# Tuning a nanobody against a DUF1289 protein

The target was a DUF1289 domain-containing protein from Gammaproteobacteria, possibly a single domain of it: MKPNATTAMEQLIEEVRFTIPFELPVSDLCSGICNGCSKKLIDFLDIEIGDWEQRLQQGEKPGLGDIEKLAKTSRKIYRVLQKNKLV

The starting nanobody, numbered sequentially along the chain like the target, was: QVQLVESGGGSVQAGGSLRLSCAASGSTLFLPAMGWFRQAPGKEREGVAALNVDDGSTYYADSVKGRFTVSLDNAKNTVYLQMNSLKPEDTALYYCAATKRTGDYYLSPRLYDYWGQGTQVTVSA

Every structure and outcome below was computed, and none was confirmed by experiment.

## Trial 1: Leu29Ala + Phe30Tyr

The calculation disfavored Leu29Ala + Phe30Tyr, two changes in the nanobody's CDR1 loop. In the starting design, Leu29 lay against the target's Leu12, Glu15 and Ala71, and its backbone formed a hydrogen bond with Glu15. Phe30 nestled among the target's Thr19, Ile20, Ser74, Arg75 and Tyr78, with a backbone hydrogen bond to Arg79.

The variant could not be placed reliably on the target. Alanine removes most of leucine's nonpolar surface, while tyrosine adds a hydroxyl that needs room and a polar partner, so either could have been responsible. The starting design remained the parent sequence.

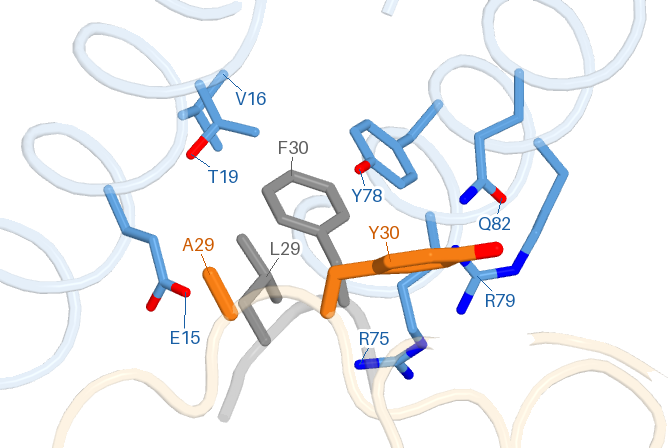
Leu29Ala + Phe30Tyr laid onto the parent's pose, with old side chains in gray, new ones in orange, and target residues including Glu15, Thr19, Arg75 and Tyr78 in blue. Only one of the repeated predictions is pictured each time, with dashes for its possible hydrogen bonds; only those that persist from model to model count as bonds in the text.

## Trial 2: Leu31Ile

Leu31Ile, also in CDR1, scored about level with the parent sequence. Leucine only grazed the target's Arg79, and isoleucine did the same, although the nearby binder residue Leu29 picked up contact with the target's Arg75. Exchanging similar hydrophobic side chains probably mattered little at a position so lightly engaged. The change was not kept.

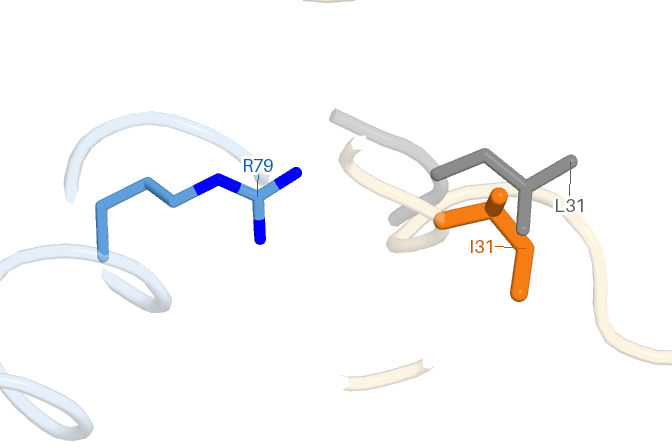
Leu31Ile beside the target's Arg79.

## Trial 3: Asp54Gly

With Asp54Gly in CDR2, predicted binding was weaker. The aspartate had formed a salt bridge with the target's Arg79, and without it no dependable pose emerged. Glycine has no side chain to answer the arginine's positive charge, and it also loosens the backbone. Either effect could have contributed, and Asp54 stayed.

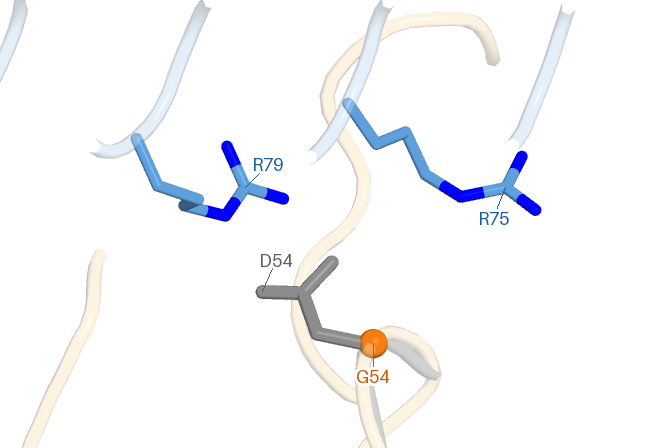
Asp54Gly laid onto the parent's pose, with the target's Arg75 and Arg79.

## Trial 4: Phe30Leu

Phe30Leu was predicted to destabilize the complex. The phenylalanine ring had reached from the target's Thr19 and Ile20 across to Ser74, Arg75 and Tyr78, whereas the leucine variant had no well-defined position. Leucine is hydrophobic too, but it is smaller and lacks a flat aromatic face. This suggested that the site needed the ring's size and shape as well as its nonpolar character, and Phe30 was retained.

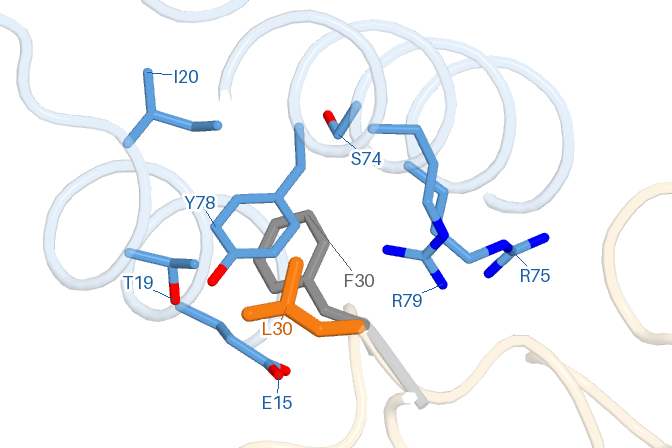
Phe30Leu among target residues including Thr19, Ile20, Arg75 and Tyr78.

## Trial 5: Leu29Asp

Leu29Asp scored below the parent sequence. Leucine had covered the target's Leu12, Glu15 and Ala71, but the aspartate variant's placement was uncertain. A carboxylate here would face nonpolar side chains and the like charge of Glu15, which probably made it a poor substitute. The change was dropped.

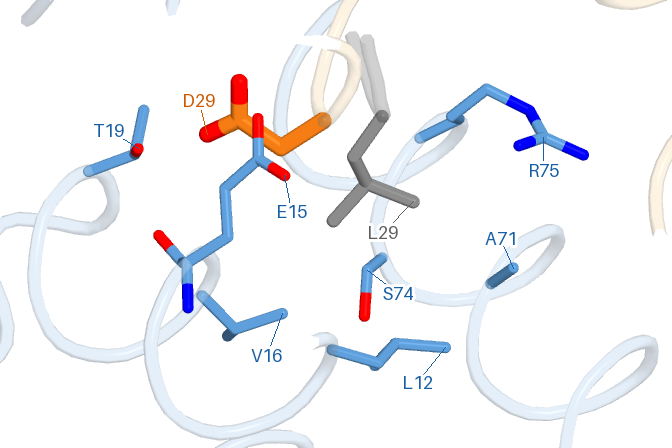
Leu29Asp laid onto the parent's pose, near target residues including Leu12, Glu15 and Ala71.

## Trial 6: Thr102Ile

Thr102Ile, in CDR3, was predicted to stabilize the complex. Threonine had only brushed the target's Arg79, while isoleucine settled against the target's Gln82. Both residues branch close to the backbone, but isoleucine is longer and has no hydroxyl. That extra nonpolar reach probably let it rest on the carbon portion of the glutamine side chain. This variant became the parent sequence.

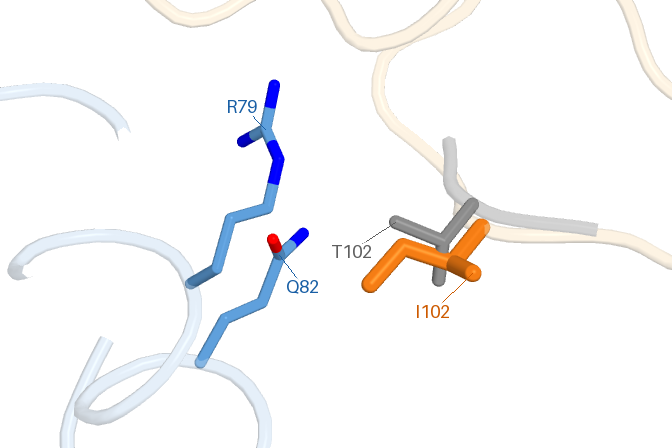
Thr102Ile with the target's Arg79 and Gln82.

## Trial 7: Ser27Lys

Ser27Lys in CDR1 was predicted to be harmless, with no clear benefit. Serine had made glancing contact with the target's Glu15, and the longer lysine lay along both Glu15 and Phe18. Despite the opposite charges, no salt bridge appeared. Added contact from a flexible side chain may have been worth little here, and the parent sequence kept Ser27.

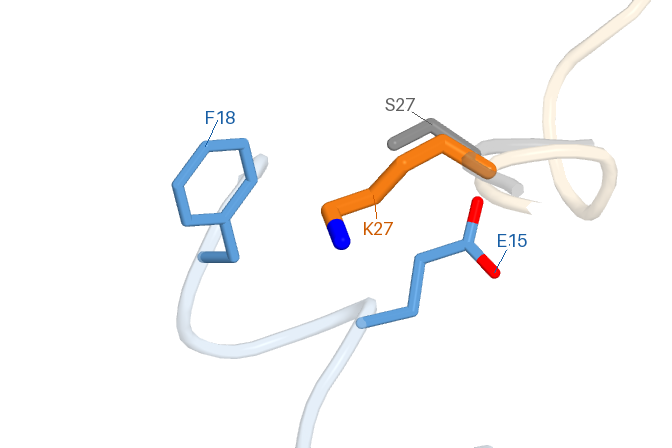
Ser27Lys next to the target's Glu15 and Phe18.

## Trial 8: Leu31Ile + Gly103Ser

The calculation favored Leu31Ile + Gly103Ser. Binder position 31 still only skimmed the target's Arg79, and position 103 in CDR3 had no lasting target contact as either glycine or serine. The contacts therefore did not explain the gain.

Serine might have restrained the loop, since it allows fewer backbone shapes than glycine. However, it was never tested alone, and the neutral result for Leu31Ile came before Ile102 was present, so the credit could not be divided. Both changes were carried forward.

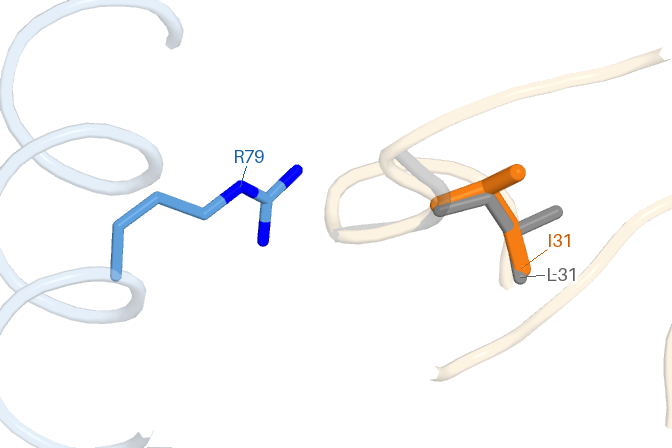
The Leu31Ile change near the target's Arg79.

## Trial 9: Phe30Leu + Arg101Tyr

Predicted binding was much weaker with Phe30Leu + Arg101Tyr, and the variant had no trustworthy pose. In this parent sequence, Phe30 touched the target's Val16 as well as its earlier partners, while the binder's Arg101 in CDR3 scarcely reached the target's Gln82. Phe30Leu had already been disfavored alone, making the missing ring a likely contributor, but the tyrosine's share remained unknown. Neither change was kept.

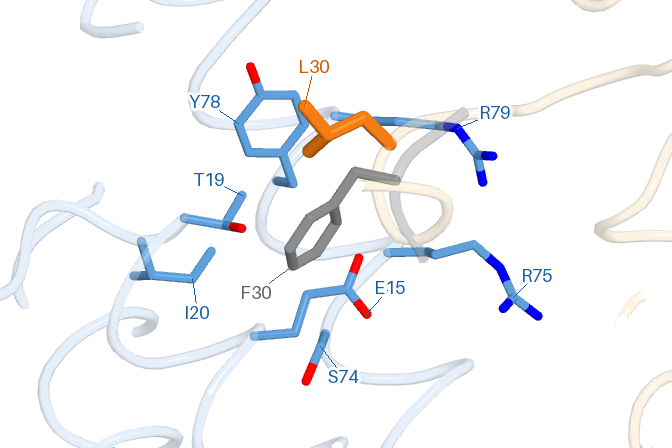
The Phe30Leu change, with target residues including Thr19, Ile20, Ser74 and Tyr78.

## Trial 10: Pro32Tyr

Pro32Tyr in CDR1 scored above the parent sequence. Proline had been only marginally in contact with the target's Arg79, whereas tyrosine pressed against it. The binder's Ile31 also gained a backbone hydrogen bond to Arg79, and Ile102 came to rest against the same arginine, although Asp54 lost some packing there.

An aromatic ring offers a broad surface for arginine's long chain and flat charged tip. Removing proline may also have freed the backbone to adjust. Tyr32 joined Ile31, Ile102 and Ser103 in the new parent sequence.

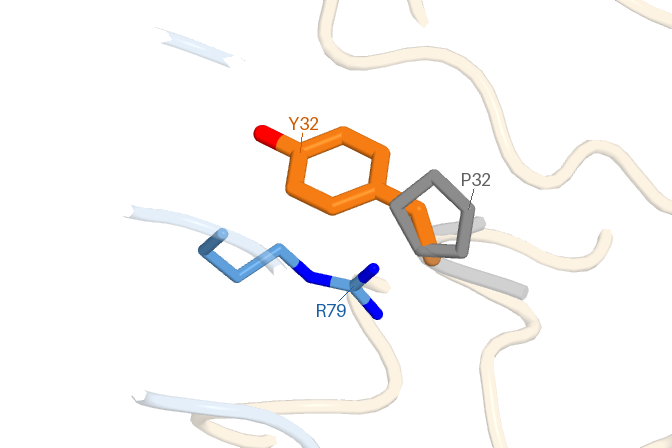
Pro32Tyr against the target's Arg79.

## Trial 11: Phe30Arg + Ile102Leu

Phe30Arg + Ile102Leu was strongly disfavored by the calculation. Beforehand, Phe30 had occupied its usual site and Ile102 had lain across the target's Arg79, Gln82 and Lys83. Afterward, the binding arrangement was unresolved. Arginine at position 30 would bring positive charge into a partly nonpolar site beside the target's Arg75 and Arg79, a plausible source of trouble. The subtler Ile102Leu change could not be judged separately, and both were discarded.

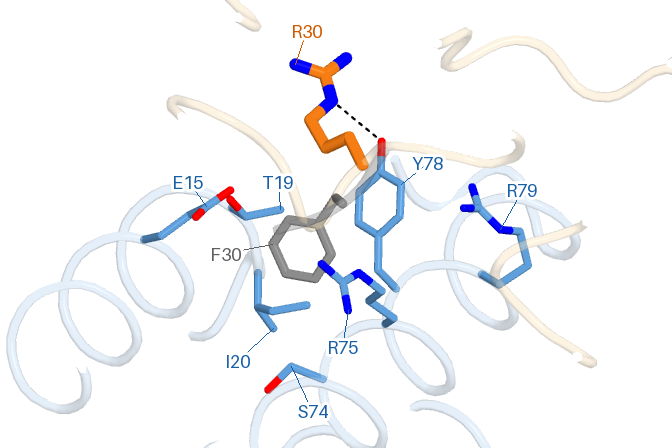
The Phe30Arg change amid target residues including Ile20, Arg75, Tyr78 and Arg79.

## Trial 12: Asp54Glu

Asp54Glu was predicted to be harmful, even though it preserved the negative charge. By this point, Asp54 formed salt bridges with the target's Arg75 and Arg79. Glutamate kept the bridge to Arg79 and leaned against that residue, but lost the bridge to Arg75.

The binder's Leu29 gained packing and a backbone hydrogen bond with Arg75, apparently without making up the difference. The shorter aspartate seemed to hold its charge in a better place for both arginines, and it stayed.

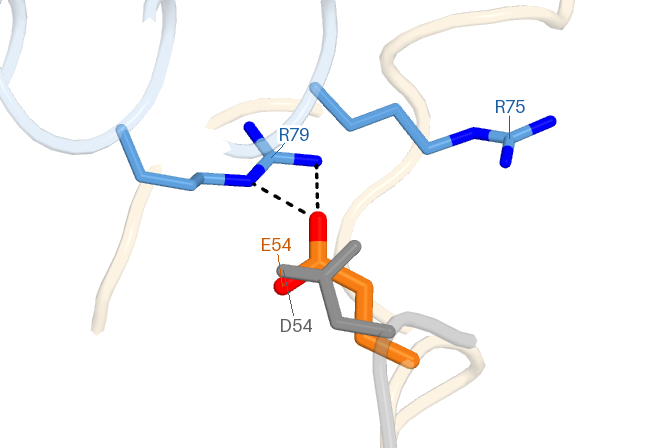
Asp54Glu with the target's Arg75 and Arg79.

## Trial 13: Ile31Pro

Ile31Pro scored far below the parent sequence. Isoleucine's backbone had been hydrogen-bonded to the target's Arg79, and the proline variant found no convincing pose. Proline lacks a backbone NH and restricts the angles the chain can adopt. It may have disturbed both that bond and the placement of the neighboring Phe30 and Tyr32, and it was rejected.

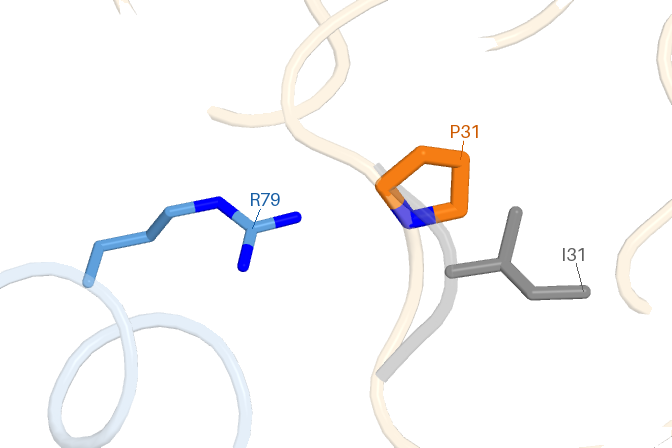
Ile31Pro beside the target's Arg79.

## Trial 14: Phe30Ser

Phe30Ser was predicted to destabilize the complex severely, leaving the nanobody's position in doubt. A small polar serine could hardly span the surface that phenylalanine covered between the target's Ile20 and Tyr78. Together with the leucine result, this supported the inference that the site needed a large, flat, nonpolar side chain. The parent sequence was unchanged.

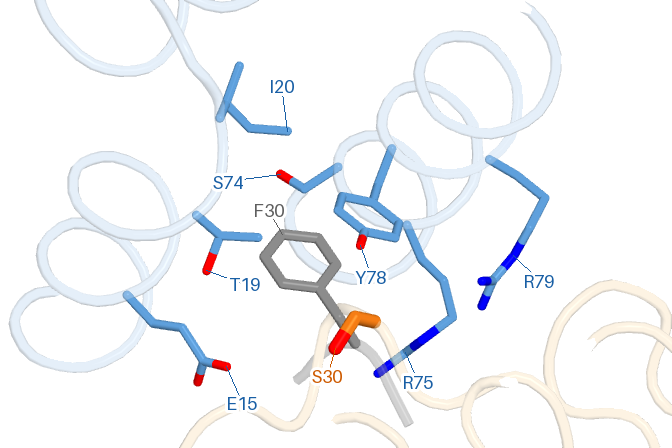
Phe30Ser surrounded by target residues including Thr19, Ile20, Arg75 and Tyr78.

## Trial 15: Tyr32Leu

Tyr32Leu gave weaker predicted binding. Leucine still lay against the target's Arg79, but the binder's Ile102 lost its contact with that residue, while Leu29 gained one with the target's Arg75. Because leucine also avoids proline's backbone constraint, the result suggested that tyrosine's side chain mattered in its own right, perhaps by holding Arg79 where Ile102 could reach it. Tyr32 was kept.

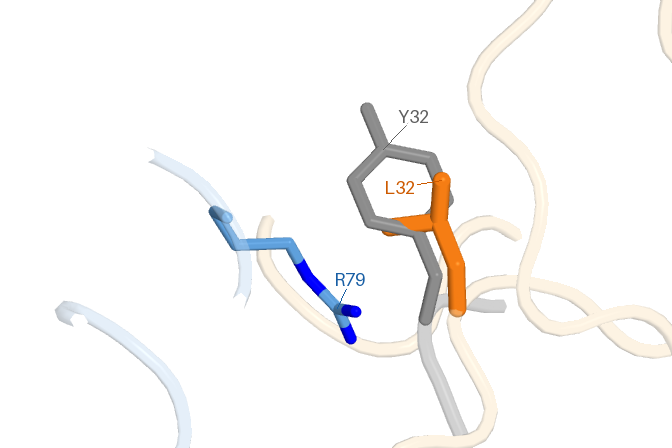
Tyr32Leu next to the target's Arg79.

## Trial 16: Ile31Gly + Arg110Ala

Ile31Gly + Arg110Ala was predicted to be very harmful, and no reliable complex was obtained. Ile31 had supplied a backbone hydrogen bond to the target's Arg79, while Arg110 in CDR3 had no consistent target contact. Glycine could in principle make the same bond, but its flexibility may have unsettled CDR1. Losing Arg110 might also have altered the nanobody's own structure. The two effects could not be separated, and neither change was adopted.

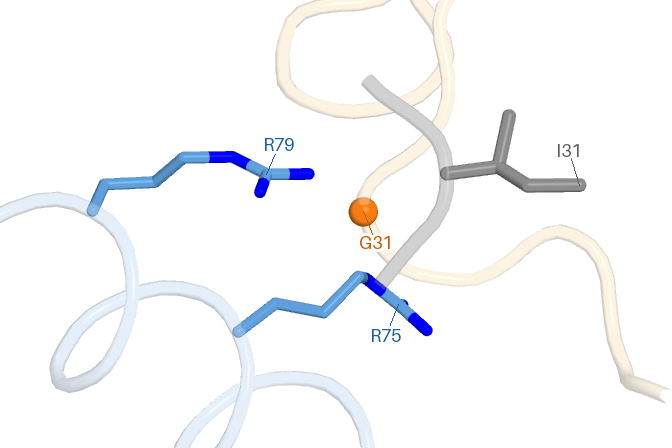
The Ile31Gly change laid onto the parent's pose, near the target's Arg75 and Arg79.

## Trial 17: Asp54Glu + Arg101Ser

Asp54Glu + Arg101Ser scored below the parent sequence. Glutamate again paired with the target's Arg79 but not Arg75, and serine at position 101 touched the target's Gln82 as faintly as arginine had. The binder's Leu29 once more gained packing and a backbone hydrogen bond with Arg75, and Lys100 gained a backbone hydrogen bond to Arg79. The pattern resembled Asp54Glu alone, so the lost salt bridge was the likelier cause. Both changes were set aside.

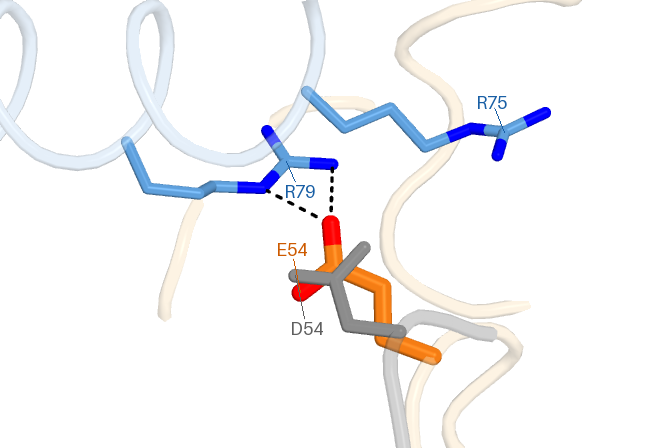
The Asp54Glu change with the target's Arg75 and Arg79.

## What the predictions favor against this target

The best design came from trial 10 and carried Leu31Ile + Pro32Tyr + Thr102Ile + Gly103Ser. It scored far above the starting design, although its modelled interface was only moderately certain.

Its sequence was: QVQLVESGGGSVQAGGSLRLSCAASGSTLFIYAMGWFRQAPGKEREGVAALNVDDGSTYYADSVKGRFTVSLDNAKNTVYLQMNSLKPEDTALYYCAATKRISDYYLSPRLYDYWGQGTQVTVSA

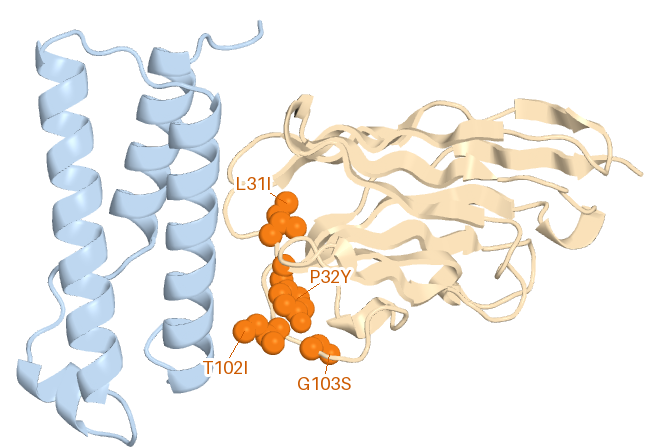
The final complex, with the target in pale blue, the nanobody in pale orange and the side chains that differ from the start as orange spheres.

The predictions favored a hydrophobic CDR1 anchor on this mostly helical surface. The binder's Leu29 covered the target's Leu12, Glu15 and Ala71, and Phe30 filled the site formed by Thr19, Ile20, Ser74, Arg75 and Tyr78. Every variant that replaced either residue scored lower, though some carried a second change.

The target's Arg79 was the other focus. It met the backbones of the binder's Phe30 and Ile31, the aromatic ring of Tyr32, and the short acidic side chain of Asp54, which also paired with the target's Arg75. From CDR3, the nonpolar Ile102 lay across the target's Arg79, Gln82 and Lys83, and the backbone of Lys100 hydrogen-bonded to Gln82.

On the binder, the calculations argued against an acid at position 29, a smaller or polar residue at 30, proline at 31, giving up the ring at 32, and lengthening or removing the acid at 54. They favored nonpolar side chains shaped to the surface, with an aromatic ring and a well-placed negative charge to meet the target's arginines.